# Shaping a nanobody against a fungal lectin domain

The target, a ricin B lectin domain-containing protein from Rhizoctonia solani: MSIEQGKYFIKSLGSESLWVGVGPVPPVYPPYPSPLRGVVDQIRDPITVTPVGGDNYTLKIGRTAIGHDEEGIVRLVHYGDQDVKWAIDRGNGEGQFRIKIPNSDKYWTHSGEAFEPIRLEGANGEKTQLWKFESVN

The starting nanobody (VHH): EVQLVESGGGLVQAGGSLRLFCAASGFTFRFLMTAWLRQAPGKRREWVALILEDGTKYYADSVKDRFTISRDNAKNTVSLQMNSLKPEDTAIYFCARMDLRRDLLWGQGTQVTVSS

Co-folded model of the target and the binder:
Amino acid sequence: MSIEQGKYFIKSLGSESLWVGVGPVPPVYPPYPSPLRGVVDQIRDPITVTPVGGDNYTLKIGRTAIGHDEEGIVRLVHYGDQDVKWAIDRGNGEGQFRIKIPNSDKYWTHSGEAFEPIRLEGANGEKTQLWKFESVN
Amino acid sequence: EVQLVESGGGLVQAGGSLRLFCAASGFTFRFLMTAWLRQAPGKRREWVALILEDGTKYYADSVKDRFTISRDNAKNTVSLQMNSLKPEDTAIYFCARMDLRRDLLWGQGTQVTVSS
Repeated sequence: MSIEQGKYFIKSLGSESLWVGVGPVPPVYPPYPSPLRGVVDQIRDPITVTPVGGDNYTLKIGRTAIGHDEEGIVRLVHYGDQDVKWAIDRGNGEGQFRIKIPNSDKYWTHSGEAFEPIRLEGANGEKTQLWKFESVN
Repeated sequence: EVQLVESGGGLVQAGGSLRLFCAASGFTFRFLMTAWLRQAPGKRREWVALILEDGTKYYADSVKDRFTISRDNAKNTVSLQMNSLKPEDTAIYFCARMDLRRDLLWGQGTQVTVSS
């Protein structure tokens, strides 16, 4: 089952009230590669989800791609290879998904603590790696 | 080095009020946002209130209409006015401030205890 092209708010199922976002962004140059974090719904970001074949997708906030650094933090990518792909597959329940680096065991993981970054970790079988995609309209 | 210091915590009876302060050391700094969070014993840390650089304010449902977040740019402080306190508000209260690089700075916390 695939996710249709569109804009979504992405909710962490490891918490009751946290969503994916980067928080406020200052207008500085060069742009800082902001970590994606679990944020409160009032400052969550719409994420453009674009299928690119199989279970693979590109994810963007505005026109900026979502990728990762060498330390495993999920971040905005302003420079270099902006064609980062993510594998999104079904979790164990309806409407539940996992997001990972394709062909890897490196999953989007969030601690449940407000404003903490989203980190890439090995599969843990926990709700900290489960996500819900809610269409923005 | 910037350090955040919370103050204003203490013991108060249910129905009472407290005002917490979050001060940054040294110079006037530009922060993109300031948040108050709290952690009750045995519970996960939860957000309480936040204020953005443009002055926009948000509150968790559990404290809405009882708590007010405010900023004094001249003193480089953010405060949390807590009215109609309940025993459920008992927690260590932390301020966190996001700097221009989107890093969070945390204080050490201040204890608020609300007795019945």

The site consists mostly of loops. It includes the target's proline-rich stretch from Val22 to Tyr29, the aromatic Tyr32 and Phe115, a patch around Gln42, and Arg37 on a strand. Residues are numbered sequentially along each chain, not by an antibody scheme. All structures and binding effects here are computed rather than measured.

## Trial 1

Q: What happens when Y58Q in the binder's CDR2 accompanies R102Q, D103W and L104Q in CDR3?

A: The variant greatly underperforms the starting design in silico. Originally, binder Tyr58 rests on target Gln42, Leu104 on target Phe115, and Arg102 hydrogen-bonds to target Tyr32 and Ser34. The variant has no reliable pose, and no single substitution can be blamed.

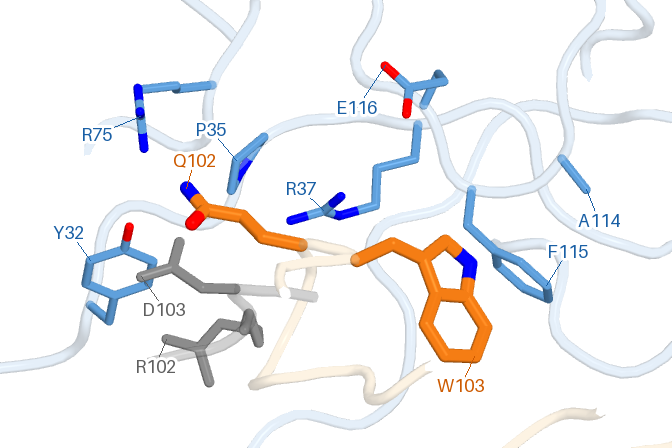
R102Q and D103W overlaid on the earlier pose, with old side chains gray, new ones orange and target residues, including Tyr32, Arg37 and Phe115, blue. Throughout, dashed lines are the polar contacts of just the one model drawn; some don't hold up in repeat predictions, and the text doesn't count them.

## Trial 2

Q: How does the starting design respond to Y58R alone?

A: It underperforms in silico by a wide margin. The tyrosine lay against target Gln42, and with arginine the binder cannot be confidently placed. A flat, neutral ring may suit this patch better than a flexible, charged chain.

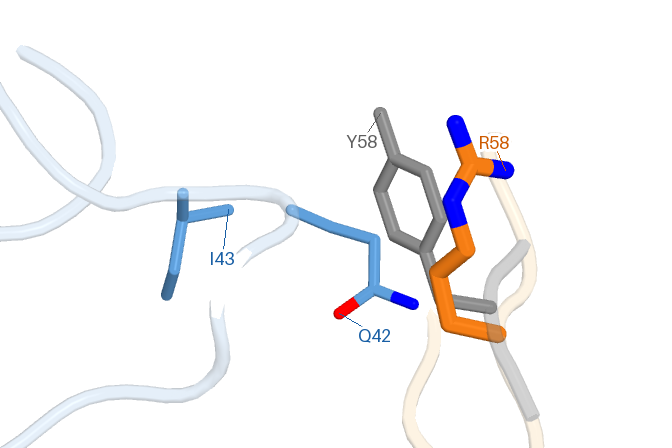
Y58R beside target Gln42 and Ile43.

## Trial 3

Q: What do L32R and M33F in CDR1 do together with E53Y in CDR2?

A: This variant far outperforms the start in silico and becomes the best design so far. Where binder Leu32 touched target Pro24 and Pro26, Arg32 hydrogen-bonds to the backbone of target Val22, Gly23 and Pro24. Binder Tyr53 lies along target Pro24 through Pro27, whereas glutamate had no stable partner. Binder Phe33 keeps methionine's contact with target Phe115 but not Pro24.

Aromatic rings stack well on prolines, and arginine suits exposed backbone carbonyls. Both could contribute, though this trial cannot separate them.

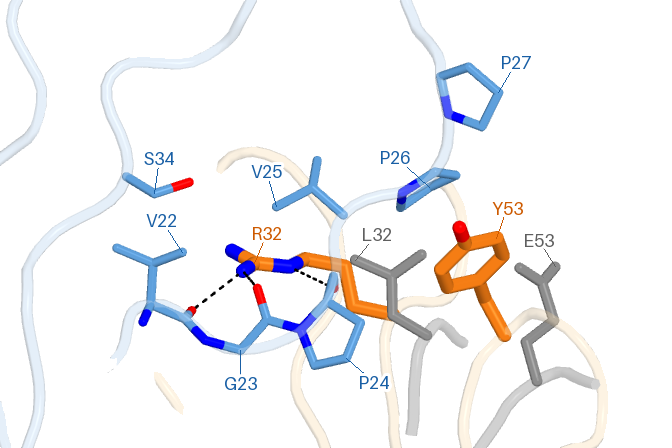
L32R and E53Y along target Val22 through Pro27.

## Trial 4

Q: With those substitutions kept, what comes of R32Y, L50E and Y53S?

A: In silico, the combination underperforms heavily. It replaces the arginine and tyrosine holding the target's proline-rich loop, and puts a charge where binder Leu50 met target Ile43. Any of these might explain why no dependable pose emerges.

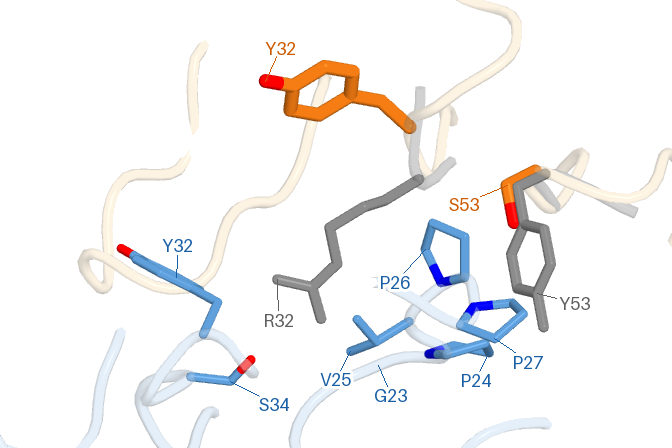
Y53S and R32Y overlaid on the earlier pose, near target Gly23 through Pro27.

## Trial 5

Q: Does L52I, a swap between isomers in CDR2, make a difference?

A: Yes, it outperforms the trial 3 design in silico and is carried forward. Binder Leu52 touched target Pro24 and Ile43, while isoleucine keeps only Pro24. Meanwhile, binder Arg32 gains contact with target Val25, and binder Phe33 with Pro24. The shifted branch may help CDR1 settle against the loop.

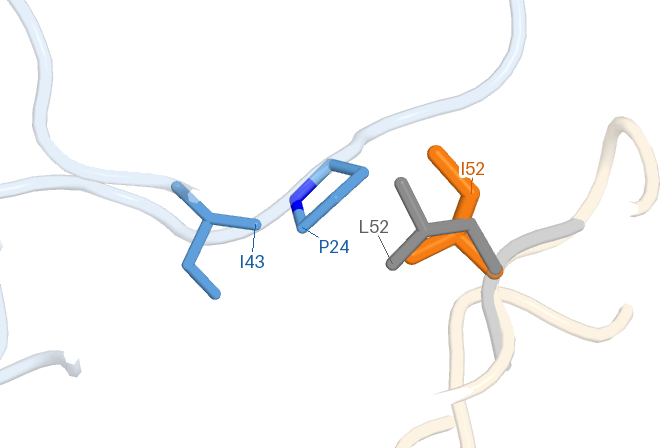
L52I with target Pro24 and Ile43.

## Trial 6

Q: What is the effect of D103N in CDR3?

A: It sharply underperforms the best design so far in silico. The aspartate only grazed target Arg37, and asparagine has no lasting contact. Binder Arg32 also loses its hydrogen bond to target Gly23. Lost attraction to Arg37's positive charge is a plausible cause, although so light a contact hardly explains the size of the drop.

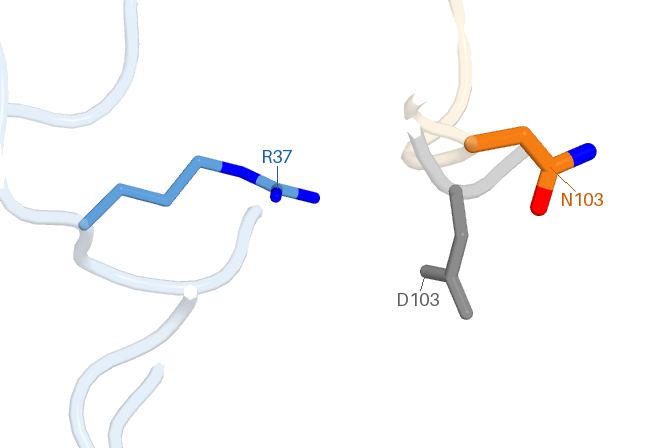
D103N near target Arg37.

## Trial 7

Q: How does R32N in CDR1 fare?

A: The substitution underperforms severely in silico. Binder Arg32 bonded to the target backbone from Val22 to Pro24 and leaned on Val25, while asparagine holds none of these. It can donate hydrogen bonds too, but is probably too short to reach.

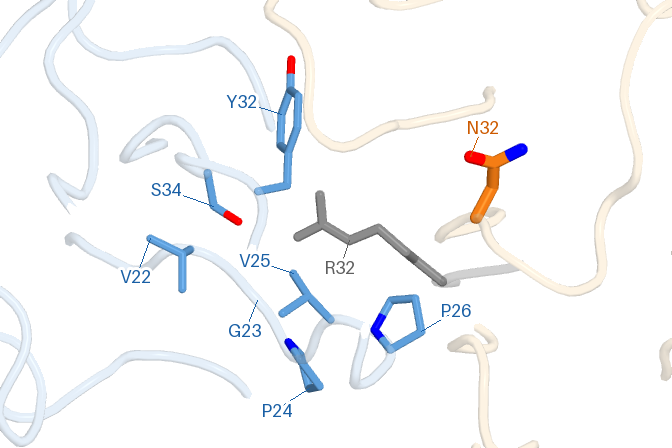
R32N facing target Val22 through Pro26.

## Trial 8

Q: What if F33M, L50Y, Y53K and L100S change all three CDRs at once?

A: The result strongly underperforms in silico. The replaced residues covered nonpolar target surface: Phe33 at Pro24 and Phe115, Leu50 at Ile43, Tyr53 along the prolines, and Leu100 at Val28 and Tyr32. Disturbed packing is a likely cause, but there is no trustworthy pose to check.

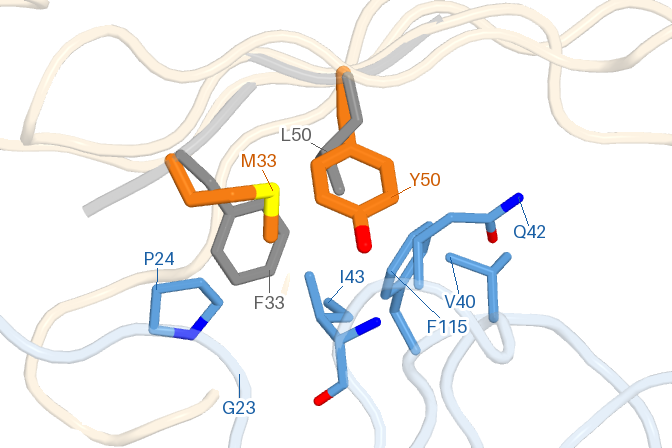
L50Y and F33M overlaid on the earlier pose, near target Pro24, Ile43 and Phe115.

## Trial 9

Q: Where do R30K, Y53E and Y58M lead?

A: They yield a design that greatly underperforms in silico. Binder Arg30 and Tyr53 had engaged the target's proline-rich loop, and binder Tyr58 had covered target Gln42 and Ile43. The variant's placement is uncertain, so the loss of both rings is only a possible explanation.

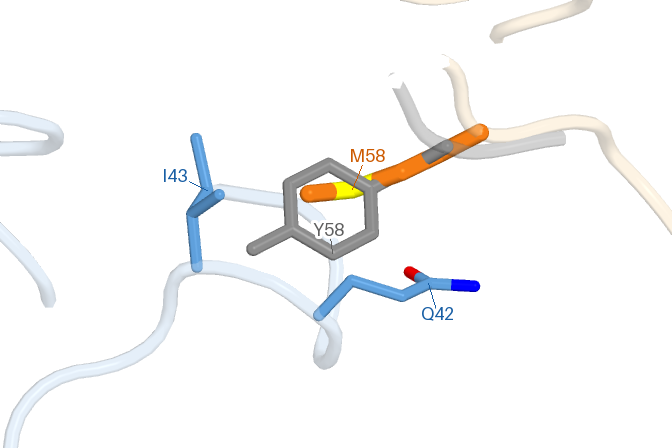
Y58M beside target Gln42 and Ile43.

## Trial 10

Q: What does Y53I in CDR2 do by itself?

A: Isoleucine underperforms tyrosine in silico, and the gap is large. The ring spanned target Pro24 through Pro27, whereas isoleucine finds no stable contact, and binder Arg32 loses part of its hold on that loop. Hydrophobicity alone seems insufficient without a ring's reach and flat face.

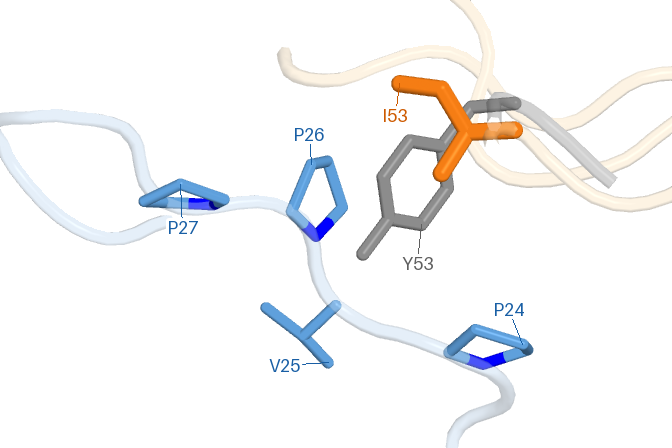
Y53I near target Pro24 through Pro27.

## Trial 11

Q: How do R32S, Y53F, L100F and R101Y perform as a set?

A: Together they underperform by a long way in silico. Binder Phe53 preserves tyrosine's packing, Phe100 spreads over target Pro24 to Pro26, and Tyr101 meets target Tyr32. Binder Ser32, however, loses arginine's backbone hydrogen bonds. Given trial 7, that loss may outweigh the added packing.

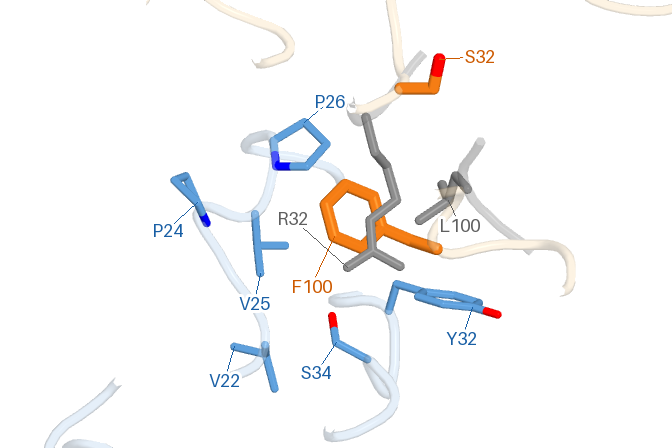
L100F and R32S near target Pro24, Pro26 and Tyr32, with the old binder overlaid on the new pose.

## Trial 12

Q: What follows when A35L enlarges a CDR1 side chain?

A: The design underperforms in silico. Both alanine and leucine touch target Phe115, but binder Arg30 loses contact with target Pro26 and Pro27. The extra bulk may shift how the binder sits.

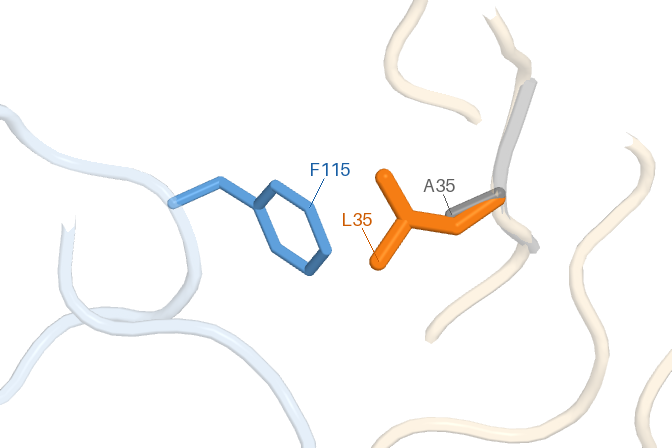
A35L against target Phe115.

## Trial 13

Q: How does Y53K behave on its own?

A: In silico it far underperforms the best design so far. The ring that covered target Pro24 through Pro27 is gone, and no convincing pose remains. Lysine has length but presumably lacks the broad face these prolines favor.

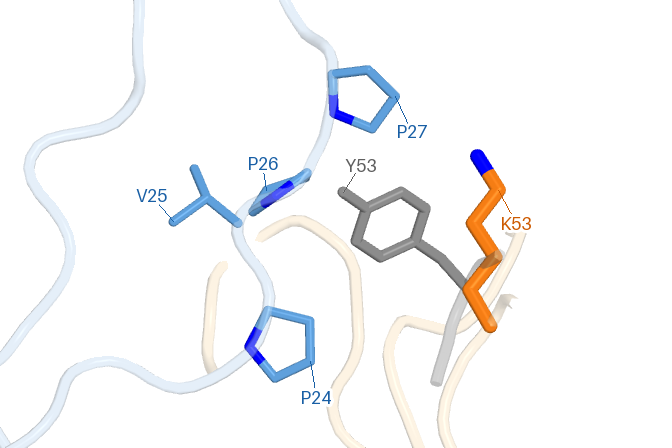
Y53K near target Pro24 through Pro27.

## Trial 14

Q: What does rewriting CDR1 with R30K, F31R and R32Y produce?

A: This variant underperforms steeply in silico. Binder Lys30 and Tyr32 lose the arginines' contacts with the target's proline-rich loop, and Arg31 only brushes it, as phenylalanine did. New contacts with target Phe115 elsewhere apparently do not compensate.

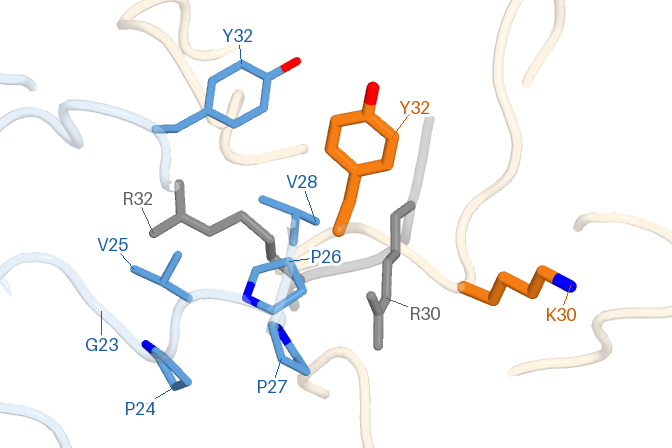
R32Y and R30K along target Gly23 through Val28.

## Trial 15

Q: What happens when L104K adds a positive charge to CDR3?

A: Lysine greatly underperforms leucine in silico. It keeps the contact with target Phe115, and adds a salt bridge to target Glu116 and a hydrogen bond to the backbone of target Ala114. Elsewhere, binder Met98 leaves target Arg37, and binder Arg30 loosens from the prolines. These contacts do not readily explain the result, though partly burying a charge may be costly.

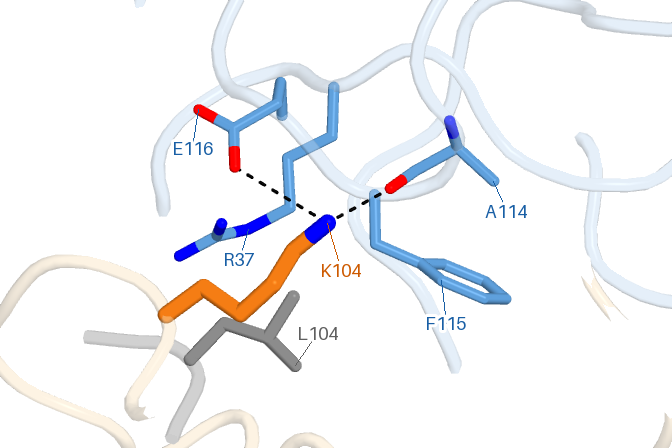
L104K among target Arg37, Ala114, Phe115 and Glu116.

## Trial 16

Q: What results from F29E in CDR1 with L100R, R102G and L104I in CDR3?

A: The combination outperforms the trial 5 design in silico and is kept. Binder Arg100 trades leucine's contact with target Val28 for Tyr29, and adds a hydrogen bond to target Tyr32. Binder Arg102 had come to merely skim that tyrosine, whereas Gly102 bonds through its backbone to target Arg37. Binder Ile104 retains target Phe115 and also reaches Arg37. Neither residue at binder position 29 makes steady contact.

Binder Arg32 now rests against target Gly23 and Pro24 instead of hydrogen-bonding to them. A better-fitting CDR3 may explain the gain, but no substitution is isolated.

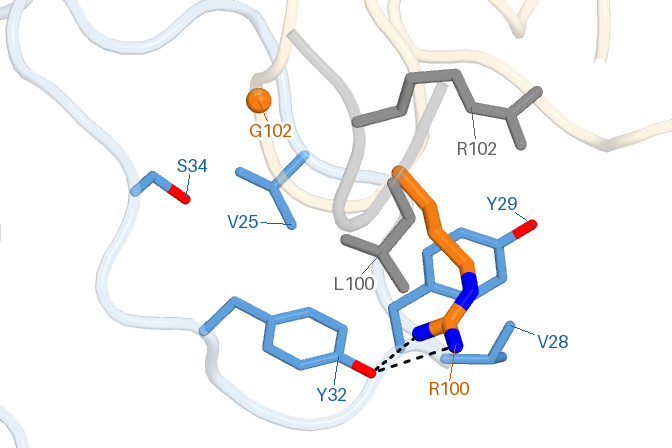
L100R and R102G near target Tyr29, Tyr32 and Ser34.

## The resulting design

The best design overall comes from trial 16 and far outperforms the start in silico. It carries F29E, L32R, M33F, L52I, E53Y, L100R, R102G and L104I.

Final sequence: EVQLVESGGGLVQAGGSLRLFCAASGFTERFRFTAWLRQAPGKRREWVALIIYDGTKYYADSVKDRFTISRDNAKNTVSLQMNSLKPEDTAIYFCARMDRRGDILWGQGTQVTVSS

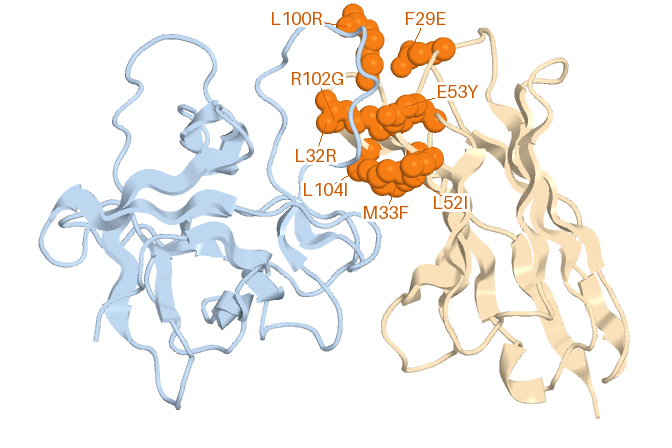
The final complex, with the target pale blue, the binder pale orange and side chains that differ from the start as orange spheres.

## What this target wants

The predictions favor holding the target's proline-rich loop with arginine at binder position 32, to reach its backbone, and an aromatic ring at 53, to cover its prolines. Alongside them, isoleucine is preferred to leucine at 52.

Around target Phe115, the favored binder residues are nonpolar: Phe33, a small Ala35, and leucine or isoleucine at 104. Binder Trp47, Leu50 and Tyr58 cover the target's Val40, Gln42 and Ile43. In CDR3, the acidic Asp103 ends up salt-bridged to target Arg37, while binder Arg100 and Gly102 are supported only as part of a group.

The predictions argue against shortening binder Arg32, removing the rings at 53 or 58, enlarging Ala35, neutralizing Asp103 or placing lysine at 104, even when new contacts appear in exchange.